Scientist: How does a small protein grip a surface that mixes greasy helical patches, charged side chains and a strand's hydrogen-bonding edge? That is the problem posed by this bacterial RelE/ParE family toxin, from a type II toxin-antitoxin system.

The target is: MAQVRLSARAFADLERIFEFIADRDPARALQTVQRIREAVMILERHPLIGRPVEEGRRELVMAHGRGTYVALYRWFPAEEGVLVLAVRHGCEAGHED

The starting minibinder, 74 residues long, is: QSPESRRELRRLLRRILLVLLAAPSDEARASARFARIDEEEEGPSINMSPLEMTPEREAELRRLRERLERLVAQ

The predicted pose of the binder on its target:
């Protein structure tokens, strides 16, 4: 199984997401972070499940309840490790025209 | 609400995230495989814990959640 780690940027992204939701609904904020954690931990057993993007990176789309989140990550097969590089809300990037 | 309450909110949210997401430091140090990745790619990273919540961590999280609810209600 792969070991999953968060970069400093990914952790800061989660702080921003958590703060945004908690300002209106603390219980929902906790649930959202827990669901993101559960989805990202899928990468322990399935590090290649995310779609390939540029520069050897992958994206995992995490649809939980009414929200969509995307984790950008890199798989390091020799180290059996996953580094999560960033996390975003689906609307932040998916609605650009 | 005051600027001090907003700073307290941010500190509280960070603490909650660490309780929810971070593995104990011993597990992070035990993974020598990632030391090379940290140096070459992204710098220091946080090991995510897949483990069940201990009663102590669950109690801490409950206290932090209650405090969060009070701060937001102010």
């Amino acid at each position: 199984m792969a070991q999953v780690r968060l970069s400093a940027r990914a952790f800061a992204d989660l702080e921003r997401i958590f703060e945004f939701i908690a300002d209106r609904d603390p219980a929902r904020a906790l649930q959202t972070v827990q669901r993101i954690r559960e989805a990202v931990m899928i990468l322990e057993r399935h590090p290649l499940i995310g779609r390939p993007v540029e520069e050897g990176r992958r994206e995992l789309v995490m649809a939980h309840g009414r929200g969509t989140y995307v984790a950008l990550y890199r798989w390091f097969p020799a180290e059996e490790g996953v580094l999560v590089l960033a996390v975003r809300h689906g609307c932040e990037a998916g609605h650009e025209d | 609400q005051s600027p001090e309450s907003r700073r307290e909110l941010r500190r509280l949210l960070r603490r909650i995230l660490l309780v929810l997401l971070a593995a104990p430091s011993d597990e992070a140090r035990a993974s020598a495989r990632f030391a090379r990745i940290d140096e070459e790619e992204e710098g220091p990273s946080i090991n995510m814990s897949p483990l069940e919540m201990t009663p102590e961590r669950e109690a801490e999280l409950r206290r932090l959640r209650e405090r969060l609810e009070r701060l937001v209600a102010q």

Colleague: We can compare each variant with the working design, the best binder so far. The structures and binding changes all come from a model's predictions, not from measurements.

Scientist: Binder E42, in helix 3, has no steady target contact. Does binding get worse or better with E42->R?

Colleague: Most likely neither, by prediction, so we keep the starting design. Arginine also finds no steady partner, which may explain why reversing the charge is tolerated.

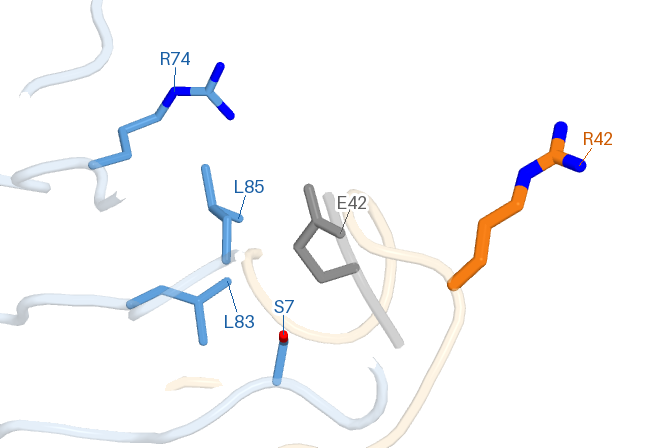
E42->R is shown with the old side chain gray, the new one orange, and target S7, R74, L83 and L85 blue. Each close-up shows one of several predicted models, with close polar atoms joined by dashes; the text goes by what most predictions agree on, which may be fewer bonds.

Scientist: Binder I37 rests against target F76 and E79. How would affinity compare with I37->A?

Colleague: Predicted affinity is comparable. Alanine loses both contacts, suggesting they contribute little.

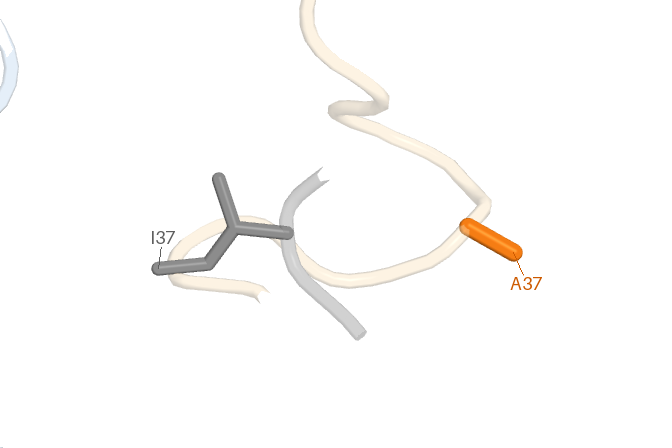
I37->A is shown with the old binder overlaid on the new pose.

Scientist: Binder I46 pairs its backbone with target L6 and touches target F11. Summarise the consequence of E42->A/I46->M.

Colleague: Modelled binding is unaltered. Alanine stays unengaged and methionine keeps both interactions, apparently an adequate substitute, though binder R6 loses its salt bridge to target D23.

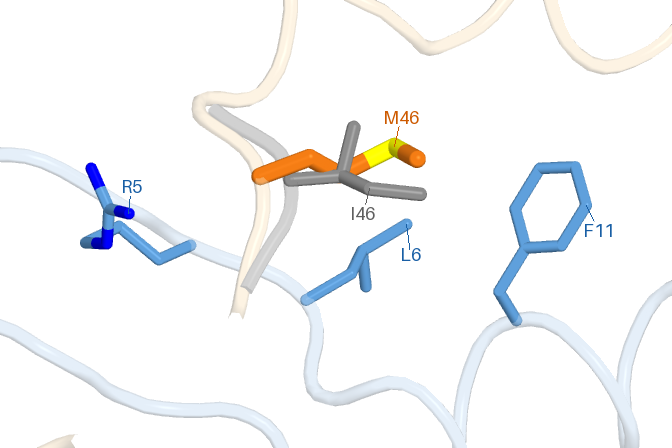
I46->M appears with target R5, L6 and F11.

Scientist: Binder S45, on the strand, hydrogen-bonds to target R5. Would S45->Q make binding worse or better?

Colleague: Neither, as computed. Glutamine gives up the hydrogen bonds but lies against target R5 and L83, while binder F34 gains contacts, perhaps compensating.

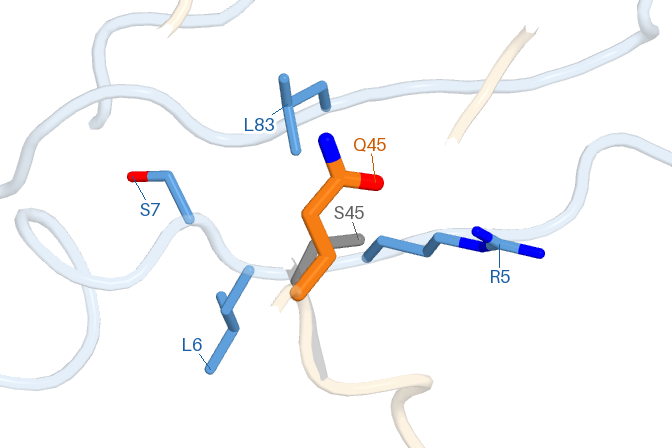
S45->Q appears with target R5, L6, S7 and L83.

Scientist: Binder V72, in helix 4, touches target P26. Is binding lost with V72->F?

Colleague: No, it's predicted to be preserved. The ring also reaches target A22 and D23, but brings no evident advantage.

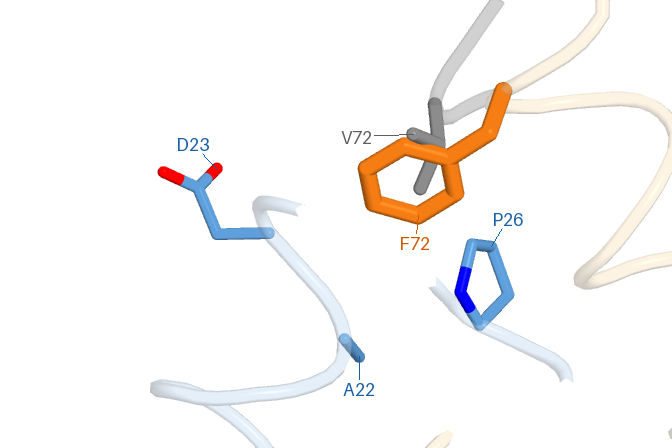
V72->F appears with target A22, D23 and P26.

Scientist: Binder Q1 has no lasting target contact. Does binding get worse or better with Q1->M?

Colleague: Better, the prediction says, so M1 enters the working design. Methionine has no steady partner either. Binder S49 gains a hydrogen bond to target V4's backbone, but the contacts don't explain methionine's role.

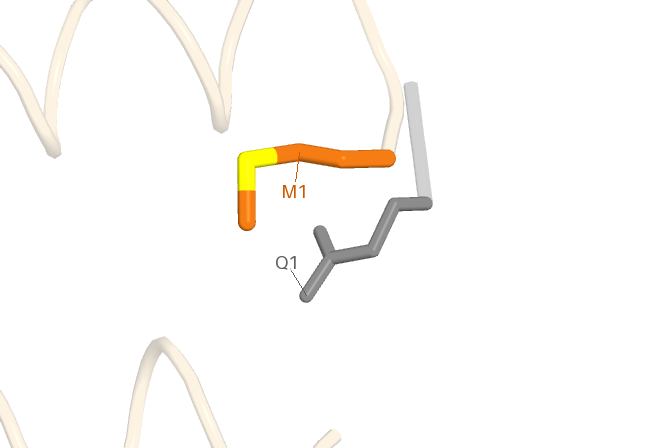
Q1->M is shown with no target residue close enough to draw.

Scientist: Binder E39 has no steady partner, while E69 touches target P26. How would affinity compare with E39->F/E69->M?

Colleague: Expected affinity is roughly unchanged. Phenylalanine remains unengaged, and methionine adds target A27, probably too peripheral a contact to matter.

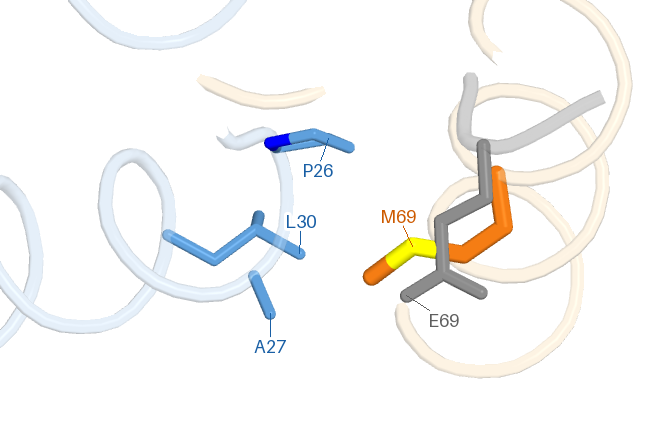
E69->M appears with target P26, A27 and L30.

Scientist: Binder I16, in helix 1, sits against target F18. Summarise the consequence of I16->K.

Colleague: Predicted binding is greatly reduced, so I16 stays. The binder can't be placed reliably, leaving its contacts unknown. Burying a charge against an aromatic ring is plausibly the cost.

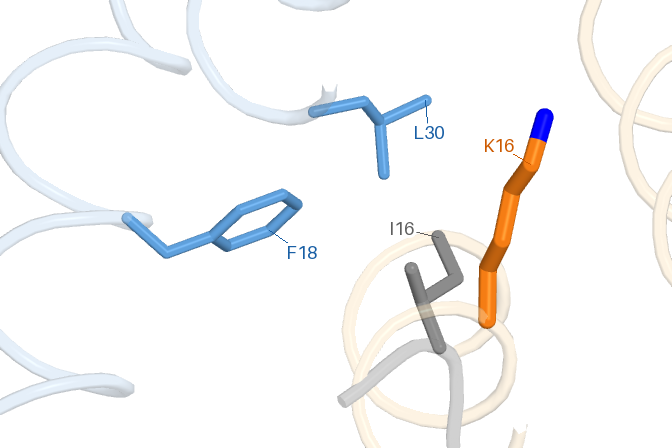
I16->K appears with target F18 and L30.

Scientist: Binder A35 lacks steady contacts, whereas I46 holds target L6 and F11. Would A35->G/I46->A be worse or better?

Colleague: Neither, by prediction. However, the pose differs and neither new residue engages steadily, so this doesn't show that I46 is dispensable in the original arrangement.

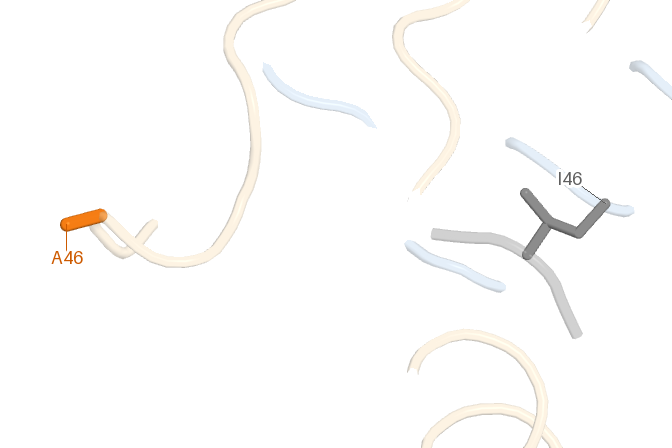
I46->A is shown with the old binder overlaid on the new pose.

Scientist: Binder L20 touches target V33 and Q34 and makes a backbone hydrogen bond to target R37, while binder D38 has no steady partner. Is binding lost with L20->I/D38->V?

Colleague: No, a gain is predicted, and both mutations join the working design. Isoleucine lies against target V33, Q34 and R37, and valine reaches target L83. Better hydrophobic packing seems likely, but neither mutation can be credited alone.

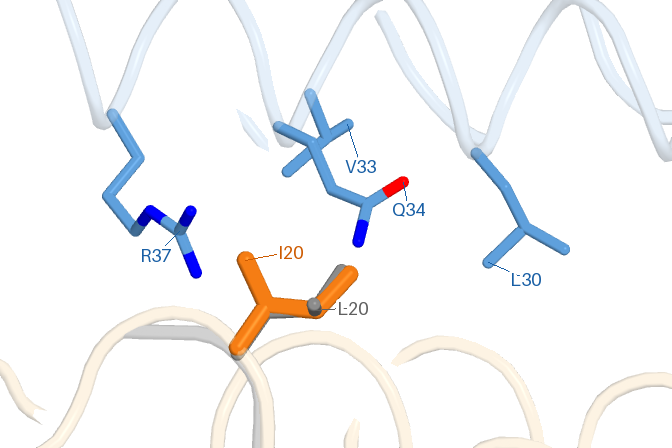
L20->I appears with target L30, V33, Q34 and R37.

Scientist: Binder S49 touches target Q3 and hydrogen-bonds to target E44 and V4's backbone. Does binding get worse or better with S49->A?

Colleague: Most likely neither, as modelled. Alanine only grazes target R37 and M41, but new contacts from binder P50 and L51 may offset the lost bonds.

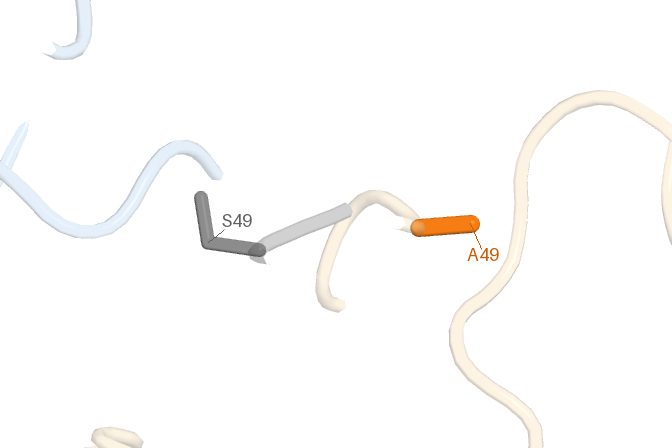
S49->A is shown with the old binder overlaid on the new pose.

Scientist: Binder R10 forms a salt bridge with target E19. How would affinity compare with R10->K?

Colleague: Computed affinity is comparable. Lysine touches E19 without the bridge, suggesting that this charge pair is dispensable.

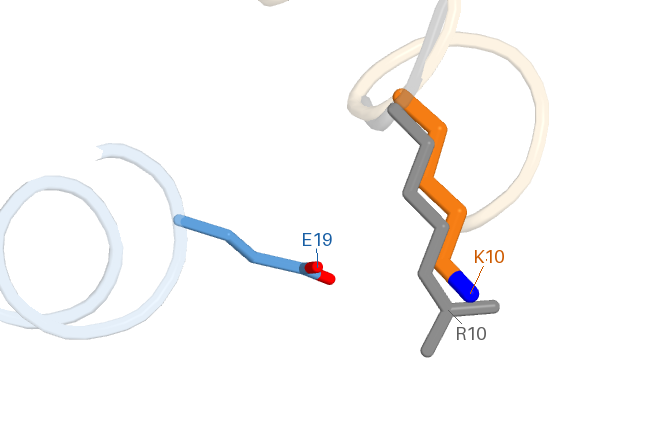
R10->K appears with target E19.

Scientist: Binder P50, in a loop, just brushes target E44. Summarise the consequence of P50->G.

Colleague: Predicted binding is enhanced, and G50 is carried forward. Glycine makes the same faint contact, so contacts don't explain the gain. A freer backbone might help the loop settle.

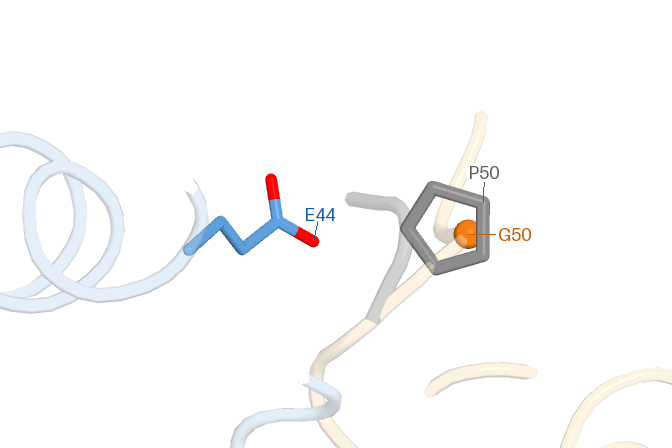
P50->G appears with target E44.

Scientist: Binder N47 skims target Q3, V4 and R5, and binder S49 still bonds to target V4 and E44. Would N47->P/S49->A be worse or better?

Colleague: Worse, by prediction, so neither is kept. Proline meets target R5, while alanine loses the hydrogen bonds and grazes target M41. S49->A alone is tolerated before G50 is introduced, so proline may strain the strand, though the altered loop could also matter.

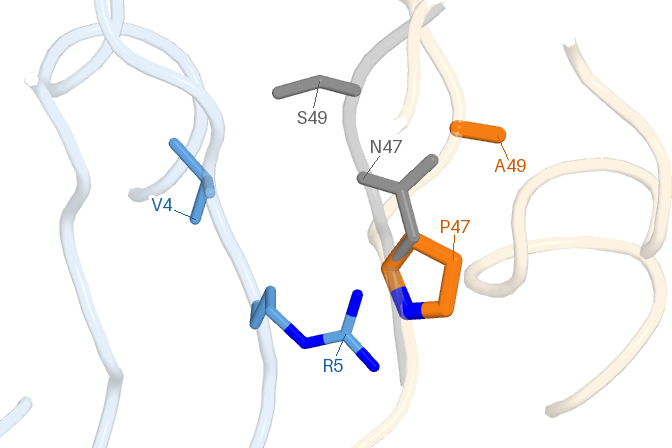
N47->P/S49->A appears with target V4 and R5, the old binder overlaid on the new pose.

Scientist: Binder E69 still rests on target P26. Is binding lost with E69->D?

Colleague: No, it's expected to hold. The shorter aspartate scarcely reaches P26, consistent with a minor contact.

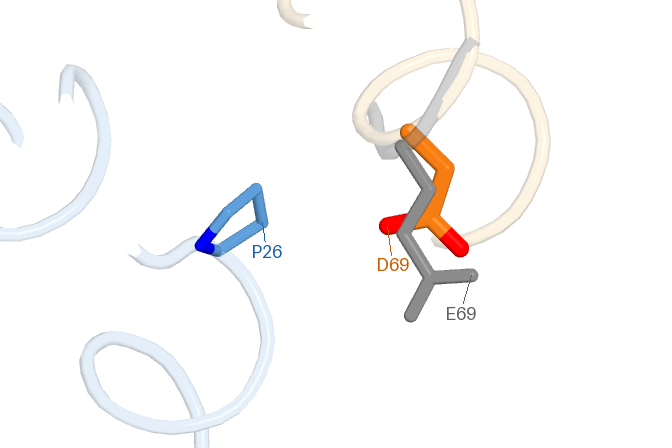
E69->D appears with target P26.

Scientist: Binder F34 nestles among target Q3, R5, F76, E79, G81 and V82, while binder I46 engages target L6 and F11. Does binding get worse or better with F34->Q/I46->R?

Colleague: Far worse, the prediction says. Glutamine retains only target E79, whereas arginine keeps I46's interactions. That points toward lost aromatic packing, but a charge beside target F11 could also hurt, and neither mutation is isolated.

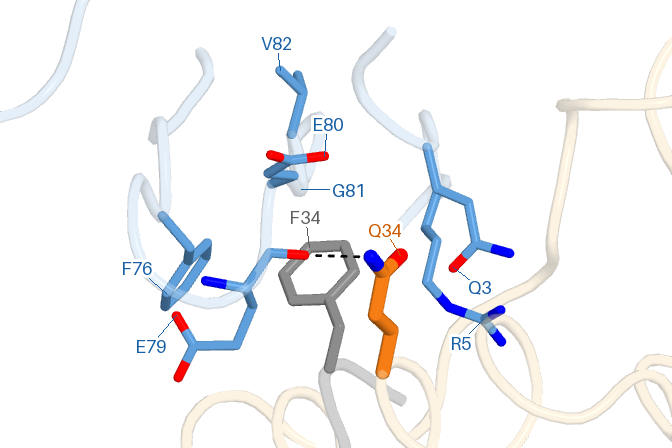
F34->Q appears with target Q3, R5, F76, E79, G81 and V82.

Scientist: Returning to binder E69, against target P26, how would affinity compare with E69->K?

Colleague: Modelled affinity is roughly unchanged. Lysine only brushes P26. With methionine and aspartate also tolerated, charge seems unimportant here.

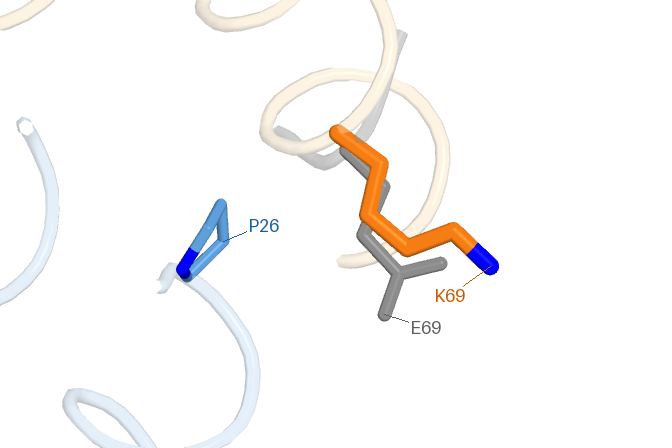
E69->K appears with target P26.

Scientist: Which design is best overall?

Colleague: The one carrying Q1->M/L20->I/D38->V/P50->G, predicted to bind far better than the start, with a confidently modelled interface.

Its sequence is: MSPESRRELRRLLRRILLVILAAPSDEARASARFARIVEEEEGPSINMSGLEMTPEREAELRRLRERLERLVAQ

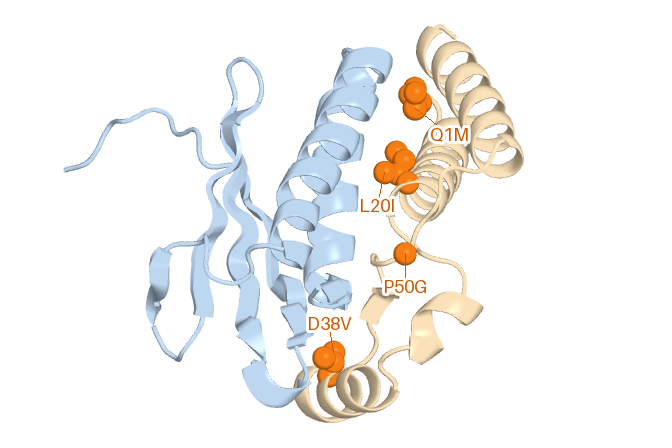
The final complex shows the target pale blue and the binder pale orange, with side chains that differ from the start as orange spheres.

Scientist: So what does this target want from a binder?

Colleague: The predictions favor a hydrophobic face on helix 1, with binder L13, I16, L17, L18, I20 and L21 covering the patch around target F11, F18 and V33. Alongside it, binder arginines meet target E15, E19 and D23, although lysine serves at position 10.

They also favor backbone pairing from binder I46 and M48 to target L6 and V4, with nonpolar side chains at both binder positions and glycine at 50. In helix 3, the preferred design sets aromatic F34 against the target's sheet and small, nonpolar V38 beside target L83. Binder M1 is favored for unclear reasons, while positions 37, 42, 45, 69 and 72 tolerate the replacements tried.

They argue against lysine at binder 16, proline at 47 combined with alanine at 49, and polar or charged replacements for F34 and I46 together.